Target, the Eubacteriales UPF0102 protein HMPREF1141_3083: MDNHSGKTGETYVADLLEQRGCRILCRNYHSRFGEIDIIAQDGGYLVFVEVKTRGKRCFGVPQEAVTASKRRKLILTASQYLSEHDSGLQPRFDVAVVRTDEAEQVVLTEYFENAFDAEGCFA

Starting antibody Fv: VH: QVQLQESGPGLVKPSQTLSLTCSFSGFSLDTDERGVGWIRQPSGKGLEWLAHIFFNGFELYNPSLKSRLTISKDTSKNQVSLKITSVTAADTAVYFCAHIKIFSRSLDYWGQGTLVTVSS VL: DIQMTQSTSSLSASVGDRVTITCRASQSIFNSLNWYQQKPGKAVKLLIYYASKLQSGVPSRFSGSGSGTDYTLTISSLQQEDFATYFCQQGFGSPWTFGQGTKLEIK

The site centres on a helical stretch of the target from Arg72 to Glu84 and the following loop and strand, through Phe93. Target Phe33, Gly44 and Asp117 to Glu119 also contribute. Numbering is sequential along each chain and follows no antibody scheme, and residues without a heavy-chain or light-chain label belong to the target. All structures and effects on binding are computed, not measured. Each variant is compared with the reference, the best design up to that point.

Step 1 makes the heavy-chain mutation Ile102→Phe in CDR-H3, where isoleucine rests against target Leu82. The variant gives a predicted loss of affinity and is set aside. The ring reaches Ser79 as well as Leu82, but the pose shifts and contacts elsewhere with Ser83, Pro91 and Asp86 disappear. Phenylalanine may be too bulky for this spot on the helix.

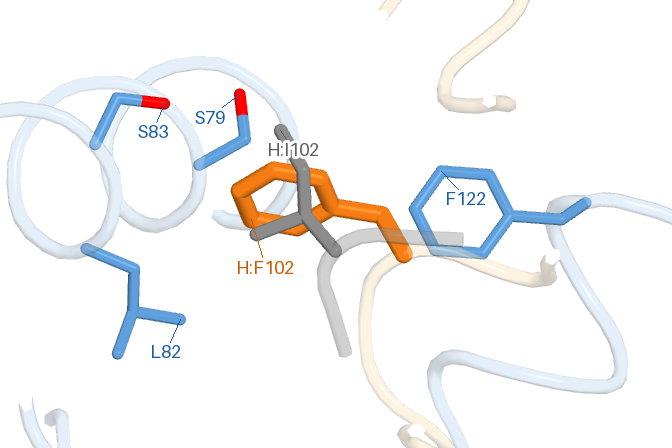
Heavy-chain Ile102→Phe, with the old side chain gray, the new one orange and target Ser79, Leu82, Ser83 and Phe122 blue. In every panel, a dashed line is a polar contact in that particular model; some don't hold up in repeat predictions, and the text doesn't count them.

Step 2 combines heavy-chain Phe103→Tyr + light-chain Tyr50→Lys. The CDR-H3 phenylalanine sits among target Ile75, Ala78, Ser79, Leu82, Pro91, Phe93 and Ala118, and the CDR-L2 tyrosine lies against Gln90 and Pro91. The variant shows greatly reduced predicted binding and is dropped. It cannot be placed reliably on the target. Burying a hydroxyl in a mostly nonpolar pocket could be costly, as could replacing a ring with a flexible, charged chain, but the two effects are not separated.

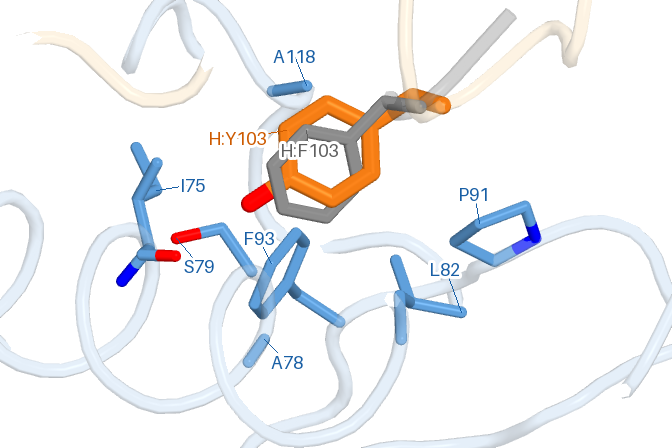
Heavy-chain Phe103→Tyr, laid onto the reference pose, among target Ile75, Ala78, Leu82, Pro91 and Phe93.

Step 3 introduces heavy-chain Phe54→Trp in CDR-H2, where phenylalanine contacts target Ser83. The computed result is an improvement, and the variant becomes the reference. Tryptophan keeps that contact, while heavy-chain Ile102 now also meets Ser83 and heavy-chain Arg105 meets Gly88. The salt bridge from heavy-chain Lys101 to Glu119 is lost. The broader ring may seat the neighbouring loops more snugly, outweighing that loss.

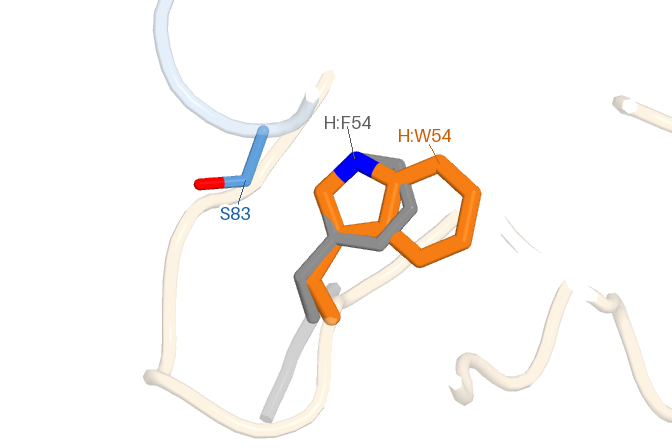
Heavy-chain Phe54→Trp beside target Ser83.

Step 4 pairs heavy-chain Asn56→Lys + Ile102→Phe. The CDR-H2 asparagine hydrogen-bonds to target Ser83, and the isoleucine touches Ser79, Leu82 and Ser83. Per the model, the pair probably lowers affinity sharply, so the reference stands. No dependable binding geometry emerges. The phenylalanine is already unfavorable alone in step 1, and a long lysine may add to the penalty by removing a close hydrogen bond.

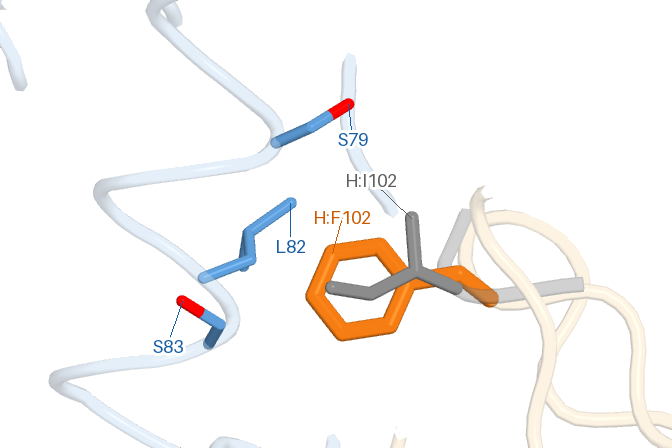
Heavy-chain Ile102→Phe with target Ser79, Leu82 and Ser83.

Step 5 tests heavy-chain Asp32→Tyr in CDR-H1, where aspartate forms a salt bridge with target Arg72 and touches Leu76. The variant is predicted to engage the target about as strongly as the reference does, and is not retained. Tyrosine hydrogen-bonds to target Arg32 and lies against target Phe33 and Leu76. However, the aspartate's salt bridge goes, as does the one from heavy-chain Glu33 to Arg72, so gains and losses plausibly cancel.

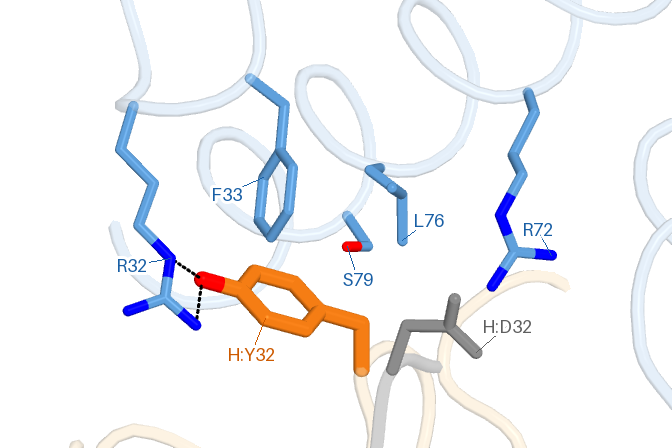
Heavy-chain Asp32→Tyr with target Arg32, Phe33, Arg72 and Leu76.

Step 6 makes light-chain Phe30→His in CDR-L1, where the ring covers target Gly44. Predicted affinity is near parity, and the reference is kept. Histidine covers the same glycine, although a backbone hydrogen bond between light-chain Ser94 and Asp86 lapses. A smaller, more polar ring apparently suffices for this contact.

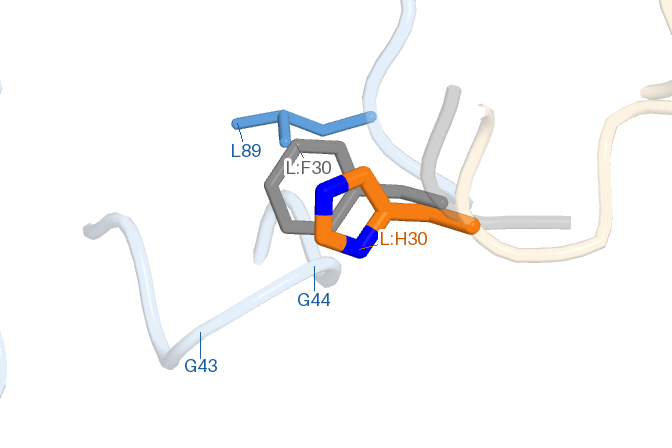
Light-chain Phe30→His near target Gly43, Gly44 and Leu89.

Step 7 combines heavy-chain Leu60→Arg + light-chain Phe30→Tyr. The CDR-H2 leucine only grazes target Asp86, and the phenylalanine rests on Gly44. The variant shows improved predicted binding, and both mutations pass into the reference. Arginine hydrogen-bonds to the backbone of Ser83 and Glu84, and tyrosine spans Gly44 and Leu89, while the light-chain Ser94 bond again lapses. Arginine suits the exposed carbonyls at a helix end and tyrosine extends the packing, so either could contribute.

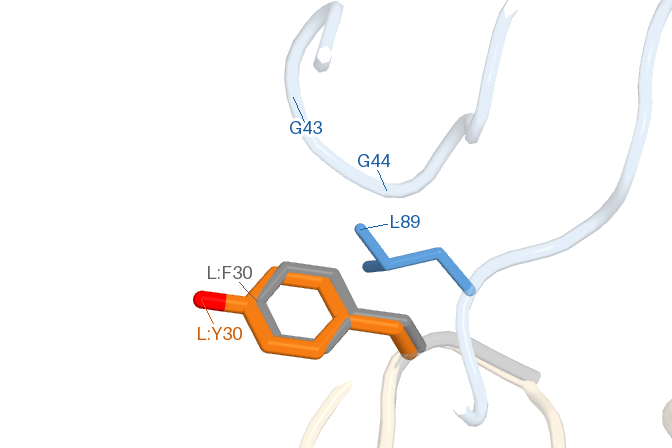
Light-chain Phe30→Tyr near target Gly43, Gly44 and Leu89.

Step 8 applies heavy-chain Arg60→Asn to the side chain that bonds to the backbone of target Ser83 and Glu84. The computed result is essentially no change from the reference, and arginine stays. Asparagine makes no persistent contact with the target, which suggests that those hydrogen bonds add little overall. The gain in step 7 may instead reflect the light-chain tyrosine or the removal of leucine.

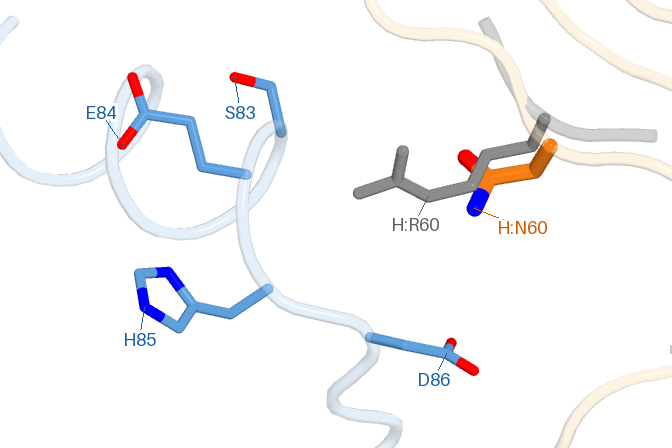
Heavy-chain Arg60→Asn with target Ser83, Glu84, His85 and Asp86.

Step 9 returns to heavy-chain Asp32→Tyr, with the aspartate still paired with target Arg72 and touching Leu76. Per the model, the mutation probably boosts affinity, and it is carried forward. Tyrosine lies against target Phe33 and Leu76 and now hydrogen-bonds to Gln80. Light-chain Lys53 gains a salt bridge with Asp117, while light-chain Phe92 loses its backbone hydrogen bond to Gly88. Unlike in step 5, heavy-chain Glu33 keeps its bridge to Arg72, which may explain why the same mutation pays off in this background.

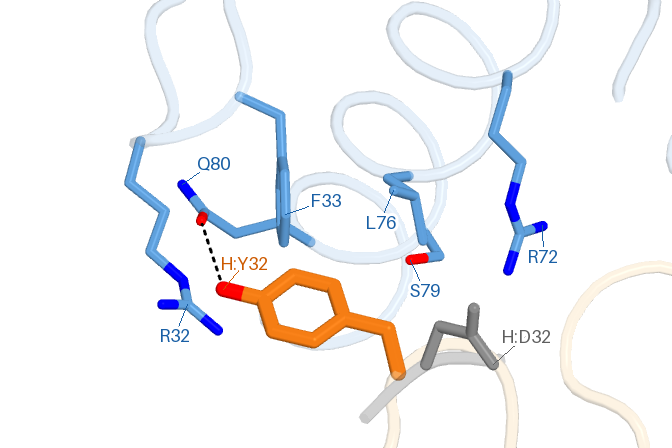
Heavy-chain Asp32→Tyr with target Phe33, Arg72, Leu76 and Gln80.

Step 10 tests light-chain Phe92→Val in CDR-L3, where the ring lies across target Gly88 and Leu89. The variant is expected to engage the target about as strongly as the reference does, and is not adopted. Valine reaches only Gly88, and heavy-chain Arg105 gains a hydrogen bond to Gln90. A smaller nonpolar side chain seems adequate here.

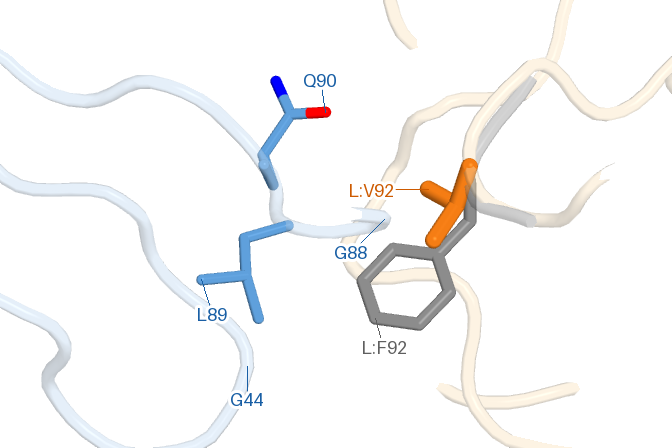
Light-chain Phe92→Val with target Gly44, Gly88, Leu89 and Gln90.

Step 11 joins heavy-chain Ile102→Asn + light-chain Ser94→Asn. The isoleucine contacts target Ser79, Leu82 and Ser83, whereas the CDR-L3 serine just brushes Asp86. The variant gives a large predicted loss of affinity and is discarded. Heavy-chain Asn102 hydrogen-bonds to the Ser79 backbone and still meets Leu82, and light-chain Asn94 remains marginal. CDR-H1 rearranges its contacts, losing those with target Phe33, Gln80 and Arg72. A polar amide against Leu82 is a plausible cause, though neither mutation is tested alone.

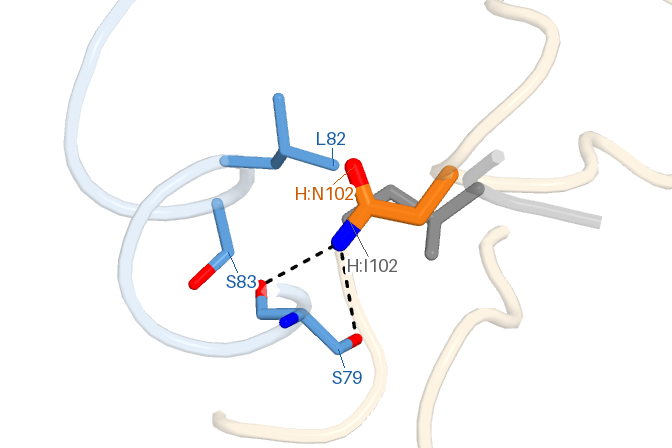
Heavy-chain Ile102→Asn with target Ser79, Leu82 and Ser83.

Step 12 combines heavy-chain Phe55→Trp + Arg60→Ala, both in CDR-H2. The phenylalanine lies along target Ser79 and Ser83, and the arginine bonds to the Ser83 backbone and touches Asp86. The variant shows much reduced binding in the prediction, leaving the reference in place. Tryptophan meets both serines, and alanine has no lasting contact. The pose shifts, and although heavy-chain Arg105 gains a salt bridge with Asp86, CDR-H1 loses its bonds to Gln80 and Arg72. Added bulk at one position and less support at the other may together displace the binder.

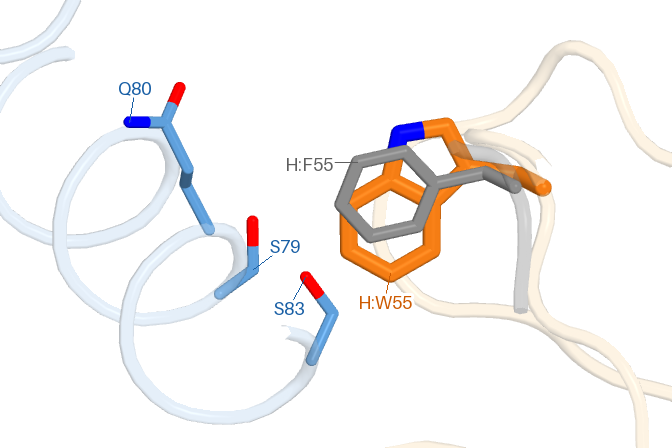
Heavy-chain Phe55→Trp with target Ser79, Gln80 and Ser83.

Step 13 makes heavy-chain Phe58→Tyr in CDR-H2, where the ring touches target Ser83 and Glu84. The modelled result is no appreciable change, and the reference keeps phenylalanine. Tyrosine makes the same contacts without a new hydrogen bond to the target, so its hydroxyl probably faces solvent.

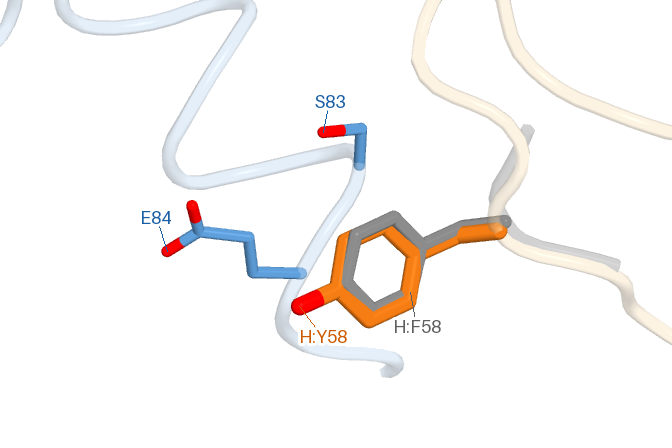
Heavy-chain Phe58→Tyr beside target Ser83 and Glu84.

Step 14 introduces light-chain Phe92→Glu, replacing the ring over target Gly88 and Leu89. Per the model, this probably lowers affinity greatly, and it is not kept. Glutamate touches Gly88 and restores the backbone hydrogen bond there, but leaves Leu89, and CDR-H1 loses its bonds to Gln80 and Arg72. Because valine also gives up Leu89 without penalty, the likelier cause is the negative charge, which is costly to shield from water and faces a loop carrying Asp86.

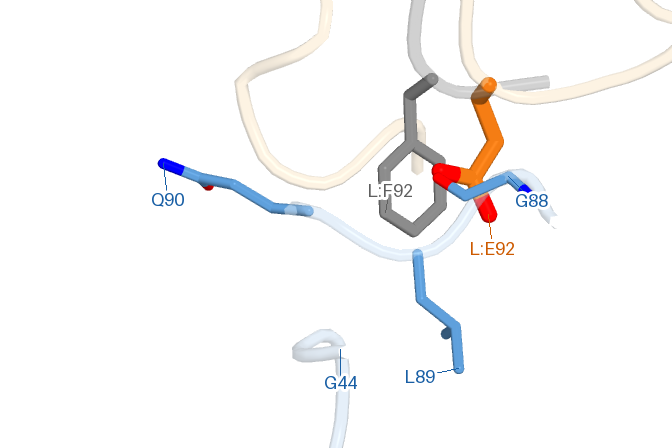
Light-chain Phe92→Glu with target Gly44, Gly88, Leu89 and Gln90.

Step 15 tests heavy-chain Phe55→Trp alone, at the ring that lies along target Ser79 and Ser83. The variant is predicted to engage the target less strongly than the reference does, and is set aside. Tryptophan keeps both serine contacts, but heavy-chain Glu33 trades Arg72 and Leu76 for Cys121 and Phe122, and heavy-chain Tyr32 loses Gln80. The larger ring appears to disturb CDR-H1. The deeper loss in step 12 suggests a further cost from alanine at heavy-chain position 60. Contacts do not explain that cost, since the tolerated asparagine also lacks them.

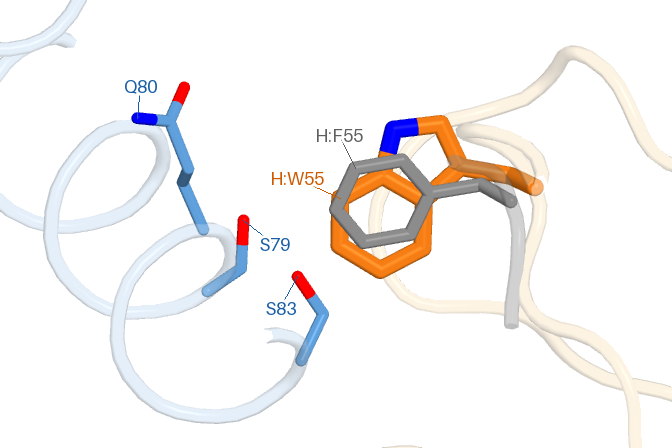
Heavy-chain Phe55→Trp beside target Ser79, Gln80 and Ser83.

The best design overall is the reference from step 9, which is predicted to bind far better than the start and has a confidently modelled interface. It carries heavy-chain Asp32→Tyr + Phe54→Trp + Leu60→Arg and light-chain Phe30→Tyr.

Its sequence: VH: QVQLQESGPGLVKPSQTLSLTCSFSGFSLDTYERGVGWIRQPSGKGLEWLAHIWFNGFERYNPSLKSRLTISKDTSKNQVSLKITSVTAADTAVYFCAHIKIFSRSLDYWGQGTLVTVSS VL: DIQMTQSTSSLSASVGDRVTITCRASQSIYNSLNWYQQKPGKAVKLLIYYASKLQSGVPSRFSGSGSGTDYTLTISSLQQEDFATYFCQQGFGSPWTFGQGTKLEIK

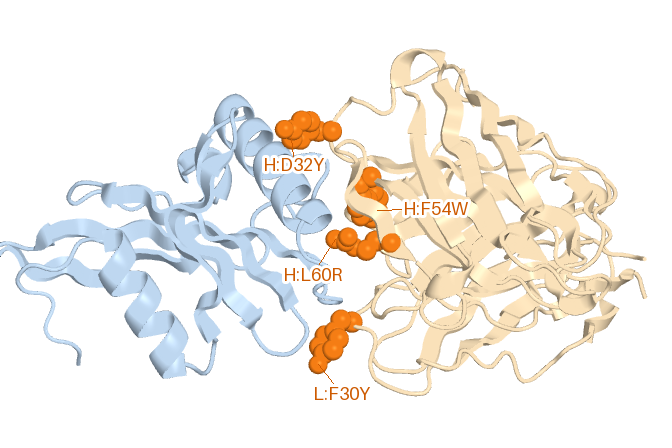
The final complex, with the target pale blue, the binder pale orange and the side chains that differ from the start as orange spheres.

Against this target, the predictions favor a nonpolar CDR-H3 core, with heavy-chain Phe103 in the pocket between helix and strand and the medium-sized heavy-chain Ile102 against Leu82. Around target Ser83 they favor rings of particular sizes, namely tryptophan at heavy-chain position 54, phenylalanine at 55 and either phenylalanine or tyrosine at 58, alongside the hydrogen-bonding heavy-chain Asn56. Heavy-chain Tyr32 is favored when the salt bridge from heavy-chain Glu33 to Arg72 survives with it. On the light chain, the preferred design has rings at positions 30 and 50 and a nonpolar residue at 92. Heavy-chain position 60 accepts arginine or asparagine.

The predictions disfavor extra bulk at heavy-chain positions 55 and 102, and a negative charge at light-chain position 92. Heavy-chain Tyr103, Asn102, Lys56 and Ala60 and light-chain Lys50 and Asn94 appear only in unfavorable pairs, so the case against each is less certain. Several variants with weaker predicted binding lose the CDR-H1 bonds to target Arg72 and Gln80, so a mutation in any loop is best judged partly by whether those bonds survive.